A protein surface that mixes hydrophobic side chains with polar groups and exposed backbone poses a double problem: a binder has to cover the greasy parts without leaving the polar ones buried and unpaired. The surface studied here belonged to an SH3b domain-containing protein from Mesorhizobium.

Target sequence: MKFRFHAAAAFAVASTVLAFIGQSHATVFAAWQVTNLPFGDTLNVRKYPAGSSQRQAAYPNGAVLQMTGRCTGGINLLDIGKQPVWKQEQKIRYRWCEVWHDPAQNGNFVTGWVYGKYITPH

Starting design, a 65-residue minibinder: MTEEERQEQVKKAEEAIEALEKLPDSEEVRFFLVVAKELLEDAGEGGERAKVNLNFIIARIKQLQ

All structures and binding outcomes were computational estimates, and none was measured.

The binder faced the target with two helices. On helix 2, Phe31 lay against target Val28, Ala30, Thr68, Gly69 and Leu78, flanked by the binder's Val34 and Val35, while Glu27 and Glu28 met target Arg70 and Trp100, respectively. On helix 3, Arg49 rested on target Phe29, and Phe56 on target Gln66, Trp100 and Phe109. Each candidate was made by mutating the baseline, meaning the best binder so far, and was compared with it.

With p.Phe31Asn + p.Arg49Lys + p.Arg60His + p.Gln63Arg installed, the binder was predicted to be far inferior to the starting design. No reliable pose emerged, so the new contacts were unknown. A small amide would poorly replace the ring of Phe31, but the other mutations may also have mattered, since Gln63, for example, had hydrogen-bonded to the backbone of target Gly107.

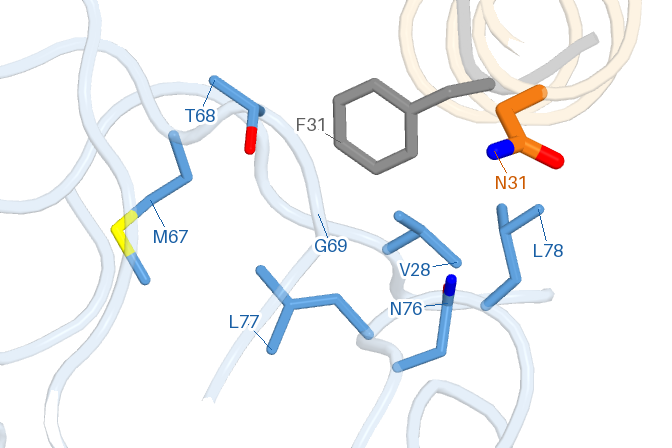
Mutation p.Phe31Asn laid onto the baseline pose near target Val28, Thr68 and Leu78, with the old side chain gray, the new one orange and target residues blue. The close-ups each come from a single predicted structure, whose polar contacts are dashed; the description keeps to bonds found in a majority of the models.

Following p.Phe31Gln + p.Asn53Ile, predicted binding was greatly reduced, and the binder could not be placed with confidence. The mutations put a polar group where a ring had packed, and a hydrocarbon where Asn53 had hydrogen-bonded to the backbone of target Ala31. Either mismatch could have been costly.

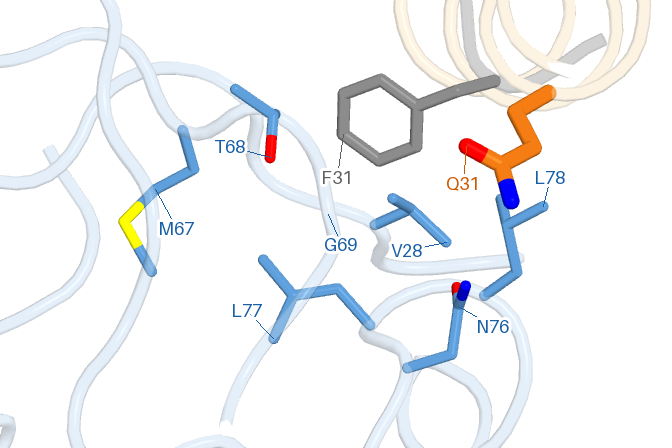
Mutation p.Phe31Gln laid onto the baseline pose near target Val28, Gly69 and Leu78.

In the p.Phe31Val + p.Phe56Leu + p.Arg60Asn variant, the modelled hold on the target was much weaker, again without a dependable pose. Both phenylalanines gave way to smaller hydrophobic residues, while Arg60 had only grazed target Trp100. This suggested that hydrophobicity alone could not replace the size and flat shape of the rings.

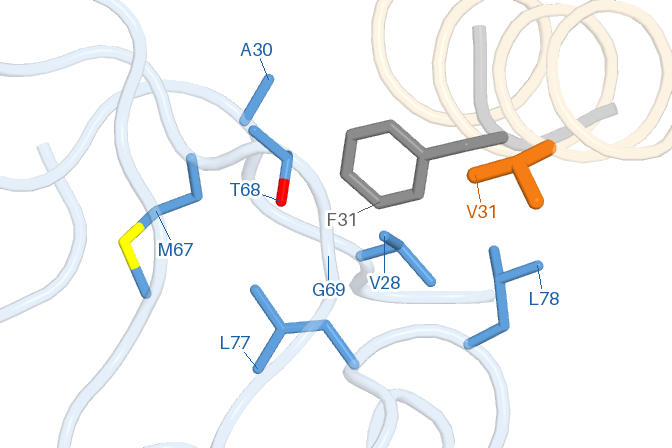
Mutation p.Phe31Val laid onto the baseline pose near target Val28, Ala30 and Leu78.

For p.Glu38Gly + p.Asp42Glu + p.Val52Asn + p.Asn53Ser, the computed binding outlook was positive, and this candidate became the baseline. Asn52 kept valine's contact with target His122 and added a hydrogen bond from its own backbone to target Gln66. The binder's Arg49 also reached target His122, and Glu42 brushed target Phe29. Against this, Gly38 and Ser53 gave up hydrogen bonds to the backbone of target Val28 and Ala31, respectively. Better seating of helix 3 may have outweighed those losses, though no single mutation could be credited.

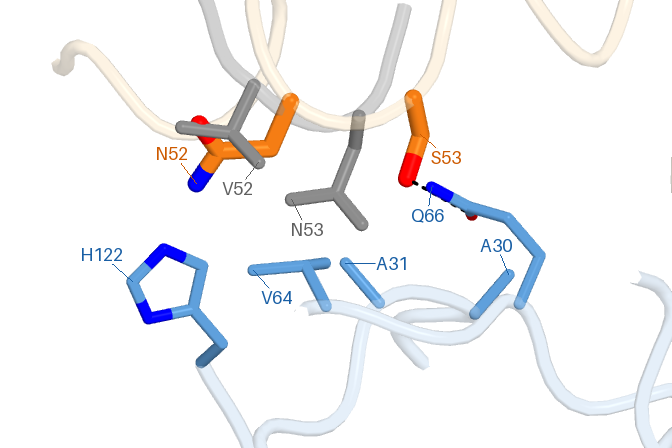
Mutations p.Asn53Ser + p.Val52Asn with target Ala31, Gln66 and His122.

The binder with p.Glu27Tyr + p.Glu28Asp + p.Phe32Leu was a much stronger predicted hit than the baseline, and all three mutations were carried forward. Glu27 had formed a salt bridge with target Arg70. Tyr27 instead lay against target Arg70 and Asn76, hydrogen-bonding to the latter and to the backbone of target Thr68. Position 28 left target Trp100 and took over the salt bridge, while Leu32 lost a faint contact with that tryptophan. Tyrosine plausibly suited this loop because it offers both a packing face and a polar tip.

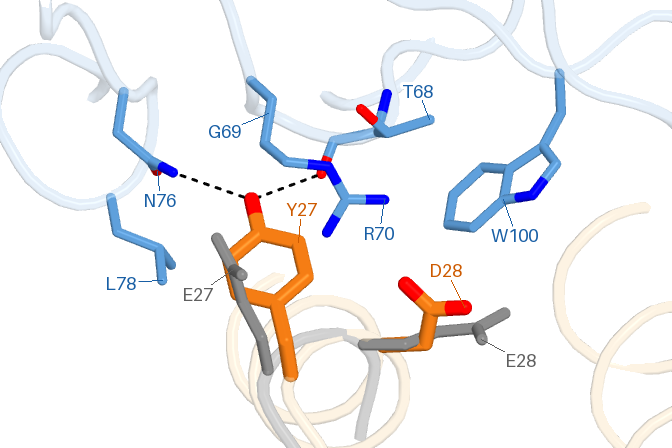
Mutations p.Glu27Tyr + p.Glu28Asp with target Thr68, Arg70, Asn76 and Trp100.

When p.Tyr27Glu + p.Phe31Gln + p.Phe56Ile was evaluated, the result was a far looser predicted binder than the baseline. Three aromatic residues disappeared from the interface together, and no trustworthy pose remained. Loss of packing on both helices was the likely cause.

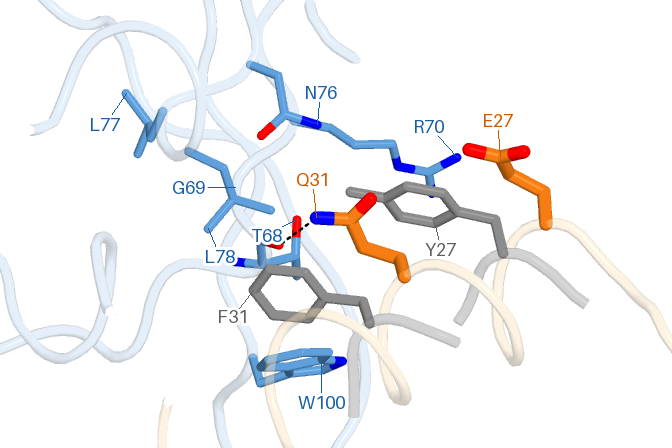
Mutations p.Phe31Gln + p.Tyr27Glu with target Thr68, Arg70 and Leu78.

With p.Glu42Ile + p.Phe56Met + p.Arg60Asn installed, the binder was expected to be markedly inferior. Ile42 settled against target Phe29, and Asn60 kept arginine's contact with target Trp100. Met56, however, retained only target Gln66, losing target Trp100 and Phe109, and the binder's Asn52 lost its hydrogen bond and packing. A flexible thioether apparently could not span the two target rings as phenylalanine had.

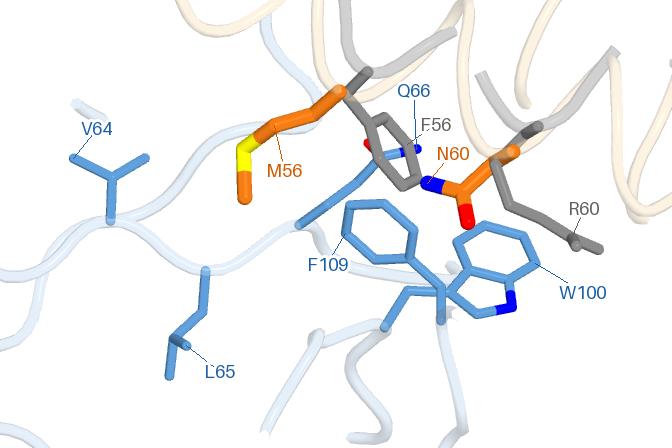
Mutations p.Phe56Met + p.Arg60Asn with target Gln66, Trp100 and Phe109.

Following p.Arg49Ala + p.Arg60Pro, computed binding was sharply reduced. Ala49 no longer reached target Phe29. Pro60 still met target Trp100 and added target Gln66, but the pose shifted, separating Phe31 from target Met67 and Asn52 from target Gln66 and His122. Proline lacks the backbone NH that a helix needs, so it may have distorted helix 3.

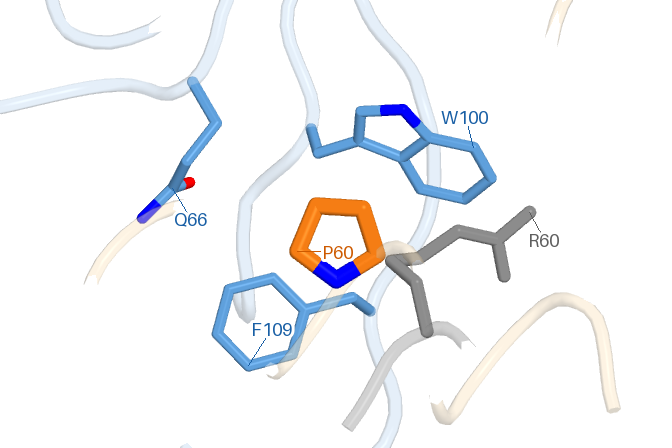
Mutation p.Arg60Pro with target Gln66, Trp100 and Phe109.

In the p.Asp28Glu + p.Glu45Ala variant, the predicted hold on the target was stronger, making it the new baseline. Restoring Glu28 traded the salt bridge with target Arg70 for packing against target Trp100, perhaps through its extra methylene. Position 45 made no lasting contact before or after. Elsewhere, Glu42 gained packing with target Phe29 and Gln63 with target Asn108, while Phe31 left target Val28. The salt bridge thus seemed dispensable, although the contacts did not reveal which mutation helped.

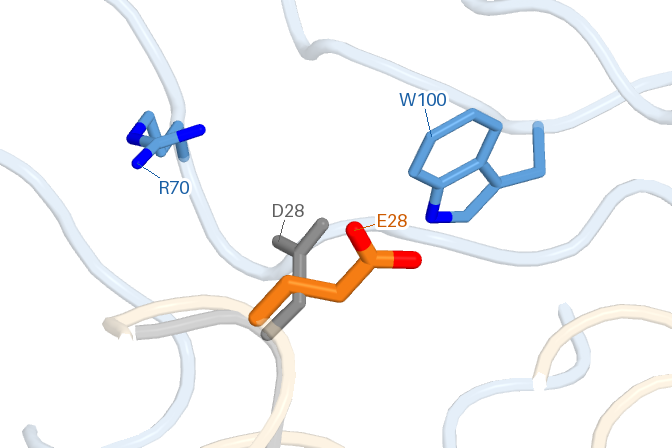
Mutation p.Asp28Glu with target Arg70 and Trp100.

For p.Gly38Leu + p.Glu41Lys + p.Arg49Lys + p.Phe56Glu, the predicted outlook was strongly negative, with no credible pose. Gly38 and Glu41 had been marginal contacts, whereas Arg49 had both covered target Phe29 and hydrogen-bonded to the backbone of target His122. Lysine may have lacked the reach for both, and a carboxylate at position 56 would be expensive to bury against aromatic rings.

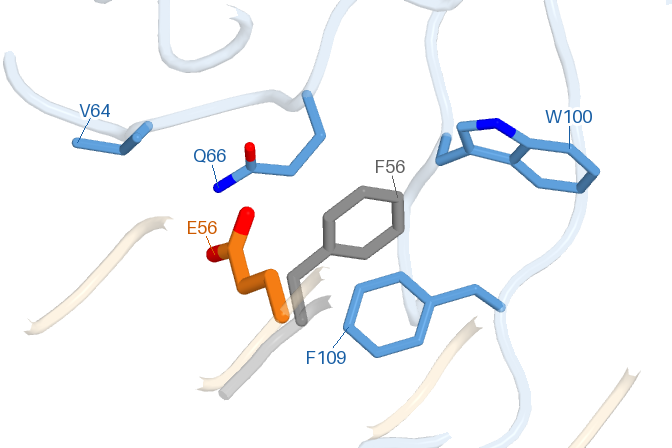
Mutation p.Phe56Glu laid onto the baseline pose near target Gln66, Trp100 and Phe109.

The binder with p.Glu28Tyr + p.Phe31Gln + p.Val34Ile + p.Phe56His was a much weaker computed hit, and its placement was uncertain. Histidine preserved a ring at position 56, but a smaller, more polar one. Added bulk at positions 28 and 34, which had faced target Trp100 and target Val28 and Leu78, apparently could not compensate for losing both phenylalanines.

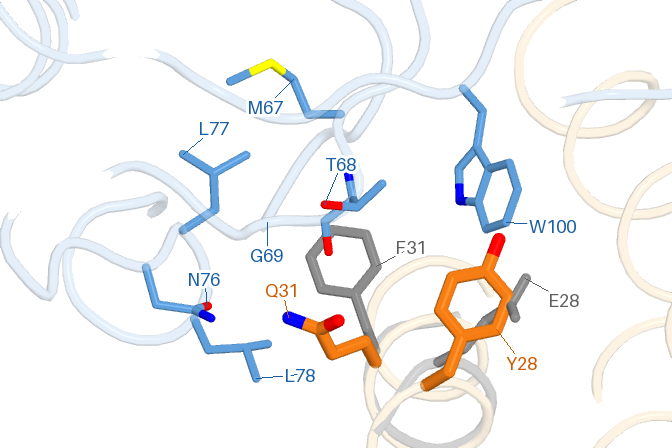
Mutations p.Phe31Gln + p.Glu28Tyr laid onto the baseline pose near target Thr68, Leu78 and Trp100.

Evaluation of p.Tyr27Glu + p.Ala45Lys + p.Ala59Lys gave a far looser modelled binder. Glu27 regained its salt bridge with target Arg70 but forfeited the hydrogen bonds to target Thr68 and Asn76. Lys45 stayed clear of the target, and Lys59 touched target Phe109 as alanine had, though Gln63 lost its hydrogen bond to target Asn108. A charge pair seemed a poor exchange for tyrosine's contacts, but the lysines may have contributed.

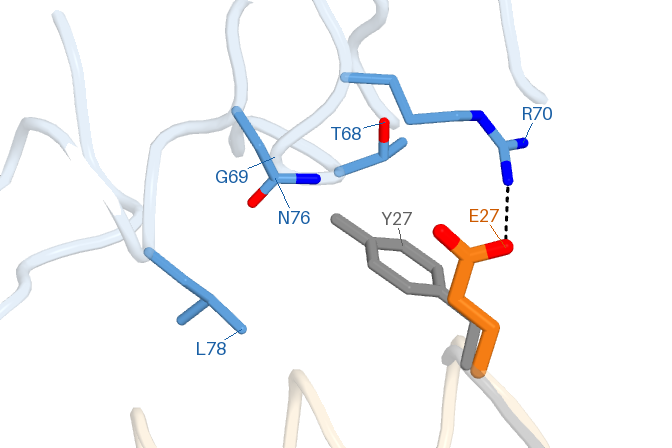
Mutation p.Tyr27Glu with target Thr68, Arg70 and Asn76.

With p.Tyr27Glu + p.Asn52Ser installed, the candidate was predicted to be greatly inferior. Glu27 again offered only the salt bridge with target Arg70. Ser52 merely skimmed the surface, without the backbone hydrogen bond to target Gln66 or the packing against target His122. A side chain can influence where its own backbone sits, which may explain how a main-chain bond was lost.

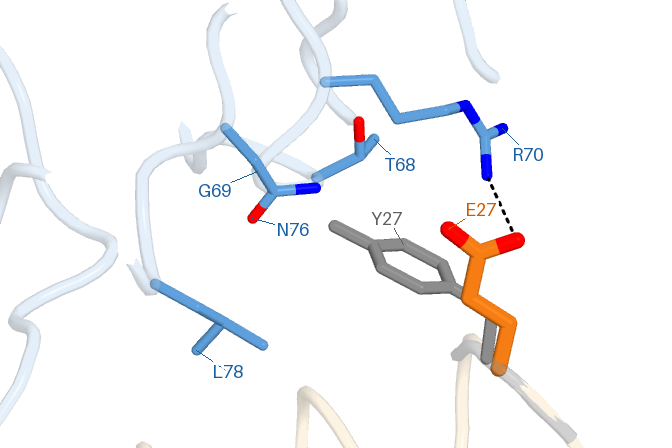
Mutation p.Tyr27Glu with target Gly69, Arg70 and Leu78.

Following p.Ala45Gln + p.Arg49Val + p.Asn52Thr + p.Gln63Thr, expected binding was severely reduced. Position 45 remained out of contact. Val49 let go of target Phe29 and His122, Thr52 only brushed target Val64 and Gln66, and Thr63 lost the hydrogen bonds to target Asn108 and the backbone of target Phe109. Short, beta-branched residues have little reach and fit helices poorly, so helix 3 probably suffered more than new contacts at Tyr27 could repay.

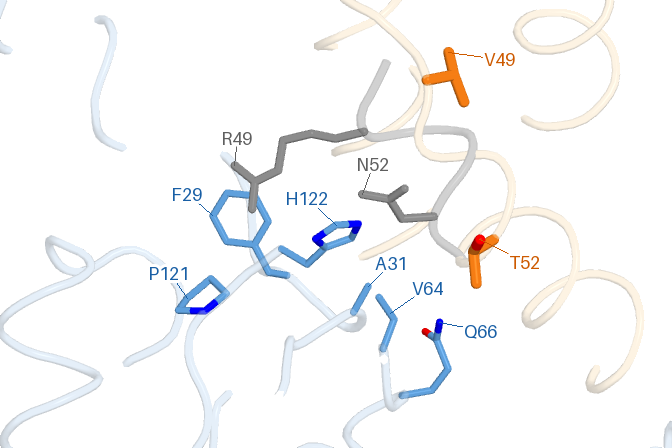
Mutations p.Asn52Thr + p.Arg49Val with target Phe29, Gln66 and His122.

In the p.Tyr27Glu + p.Phe31Gln + p.Asn52Ala + p.Gln63Ala variant, the computed hold was far weaker, and no pose could be trusted. Helix 2 lost the two rings that had met target Thr68 and its neighbours, and helix 3 lost two interface amides. The damage could not be apportioned among them.

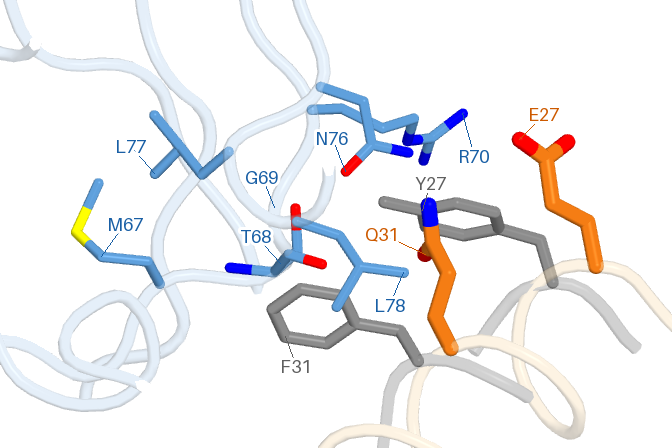
Mutations p.Phe31Gln + p.Tyr27Glu with target Met67, Thr68, Arg70 and Leu78.

For p.Tyr27Glu + p.Gln63Glu, the modelled binding outlook was very negative. Glu27 both lay against target Arg70 and paired with its charge, yet lacked tyrosine's hydrogen bonds. Glu63 hardly reached target Asn108, and the binder's Asn52 and Ser53 lost their bonds to target Gln66. Glutamate resembles glutamine in shape, but its carboxylate cannot donate a hydrogen bond, which may have mattered at this loop.

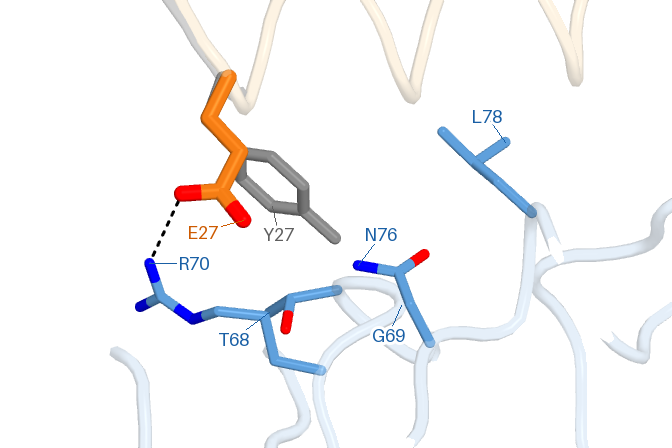
Mutation p.Tyr27Glu with target Thr68, Gly69, Arg70 and Asn76.

The binder with p.Leu39Met + p.Arg49Met was a far weaker predicted hit than the baseline. Leu39 and Arg49 had both pressed against target Phe29. Met39 only grazed target Thr27, Met49 made no stable contact, and the binder's Glu42 also left target Phe29. Uncovering that ring was a plausible cost, even though both replacements were hydrophobic.

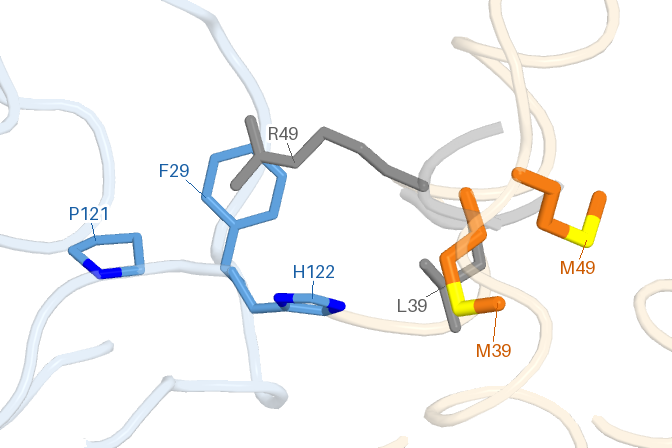
Mutations p.Arg49Met + p.Leu39Met with target Phe29, Pro121 and His122.

When p.Glu42Met + p.Arg49Met was evaluated, the binder was predicted to be much looser. Both methionines kept contact with target Phe29, with Met42 also reaching target Thr27 and Met49 target His122. However, arginine's hydrogen bond to the backbone of target His122 vanished, as did the bonds from Asn52 and Ser53 to target Gln66. Hydrophobic cover seemingly could not replace this polar network.

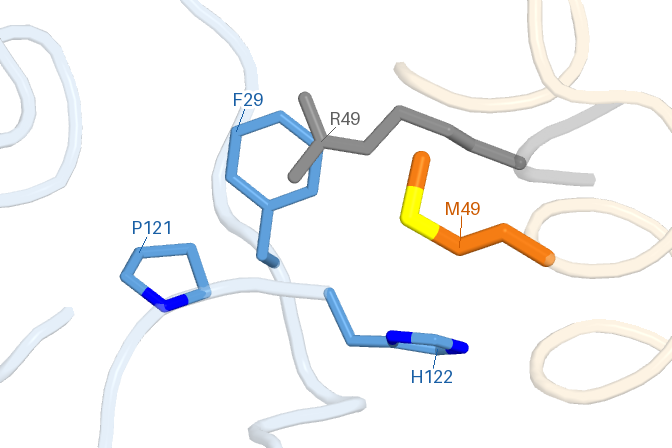
Mutation p.Arg49Met with target Phe29, Pro121 and His122.

The best design overall was the baseline reached with p.Asp28Glu + p.Glu45Ala. Relative to the start, it carried p.Glu27Tyr + p.Phe32Leu + p.Glu38Gly + p.Asp42Glu + p.Glu45Ala + p.Val52Asn + p.Asn53Ser. Its predicted binding was far better, and its interface was modelled with confidence.

Final sequence: MTEEERQEQVKKAEEAIEALEKLPDSYEVRFLLVVAKGLLEEAGAGGERAKNSLNFIIARIKQLQ

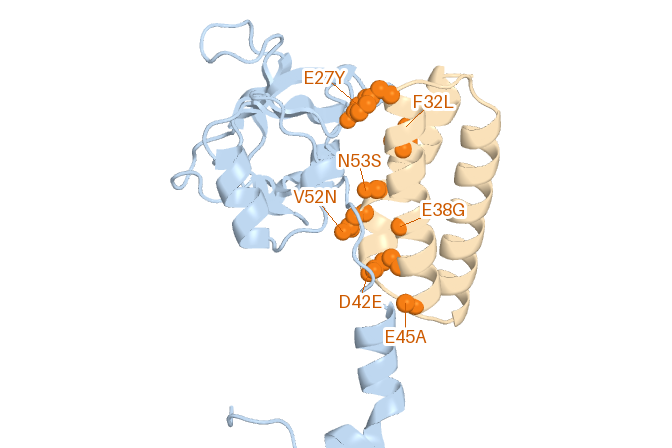
The whole final complex, with the target pale blue, the binder pale orange and side chains that differ from the start as orange spheres.

The predictions favored three aromatic anchors on the binder: Tyr27 lying on target Arg70 and hydrogen-bonding to target Thr68 and Asn76, Phe31 covering the patch around target Ala30, Met67 and Leu78, and Phe56 spanning target Trp100 and Phe109. The binder's Val34, Val35 and Leu39 supplied aliphatic packing, and its long Glu28 and Arg60 side chains rested on target Trp100. Along helix 3, the predictions favored hydrogen-bonding residues: Arg49 at target Phe29 and His122, Asn52 and Ser53 at target Gln66, and Gln63 at target Asn108 and Phe109.

They disfavored smaller or more polar replacements for Phe31 and Phe56, glutamate at position 27 despite its salt bridge, proline within helix 3, and short or purely hydrophobic substitutes for that helix's polar contacts. Because every candidate combined mutations, these preferences remained inferences, best supported where the same position recurred in different combinations.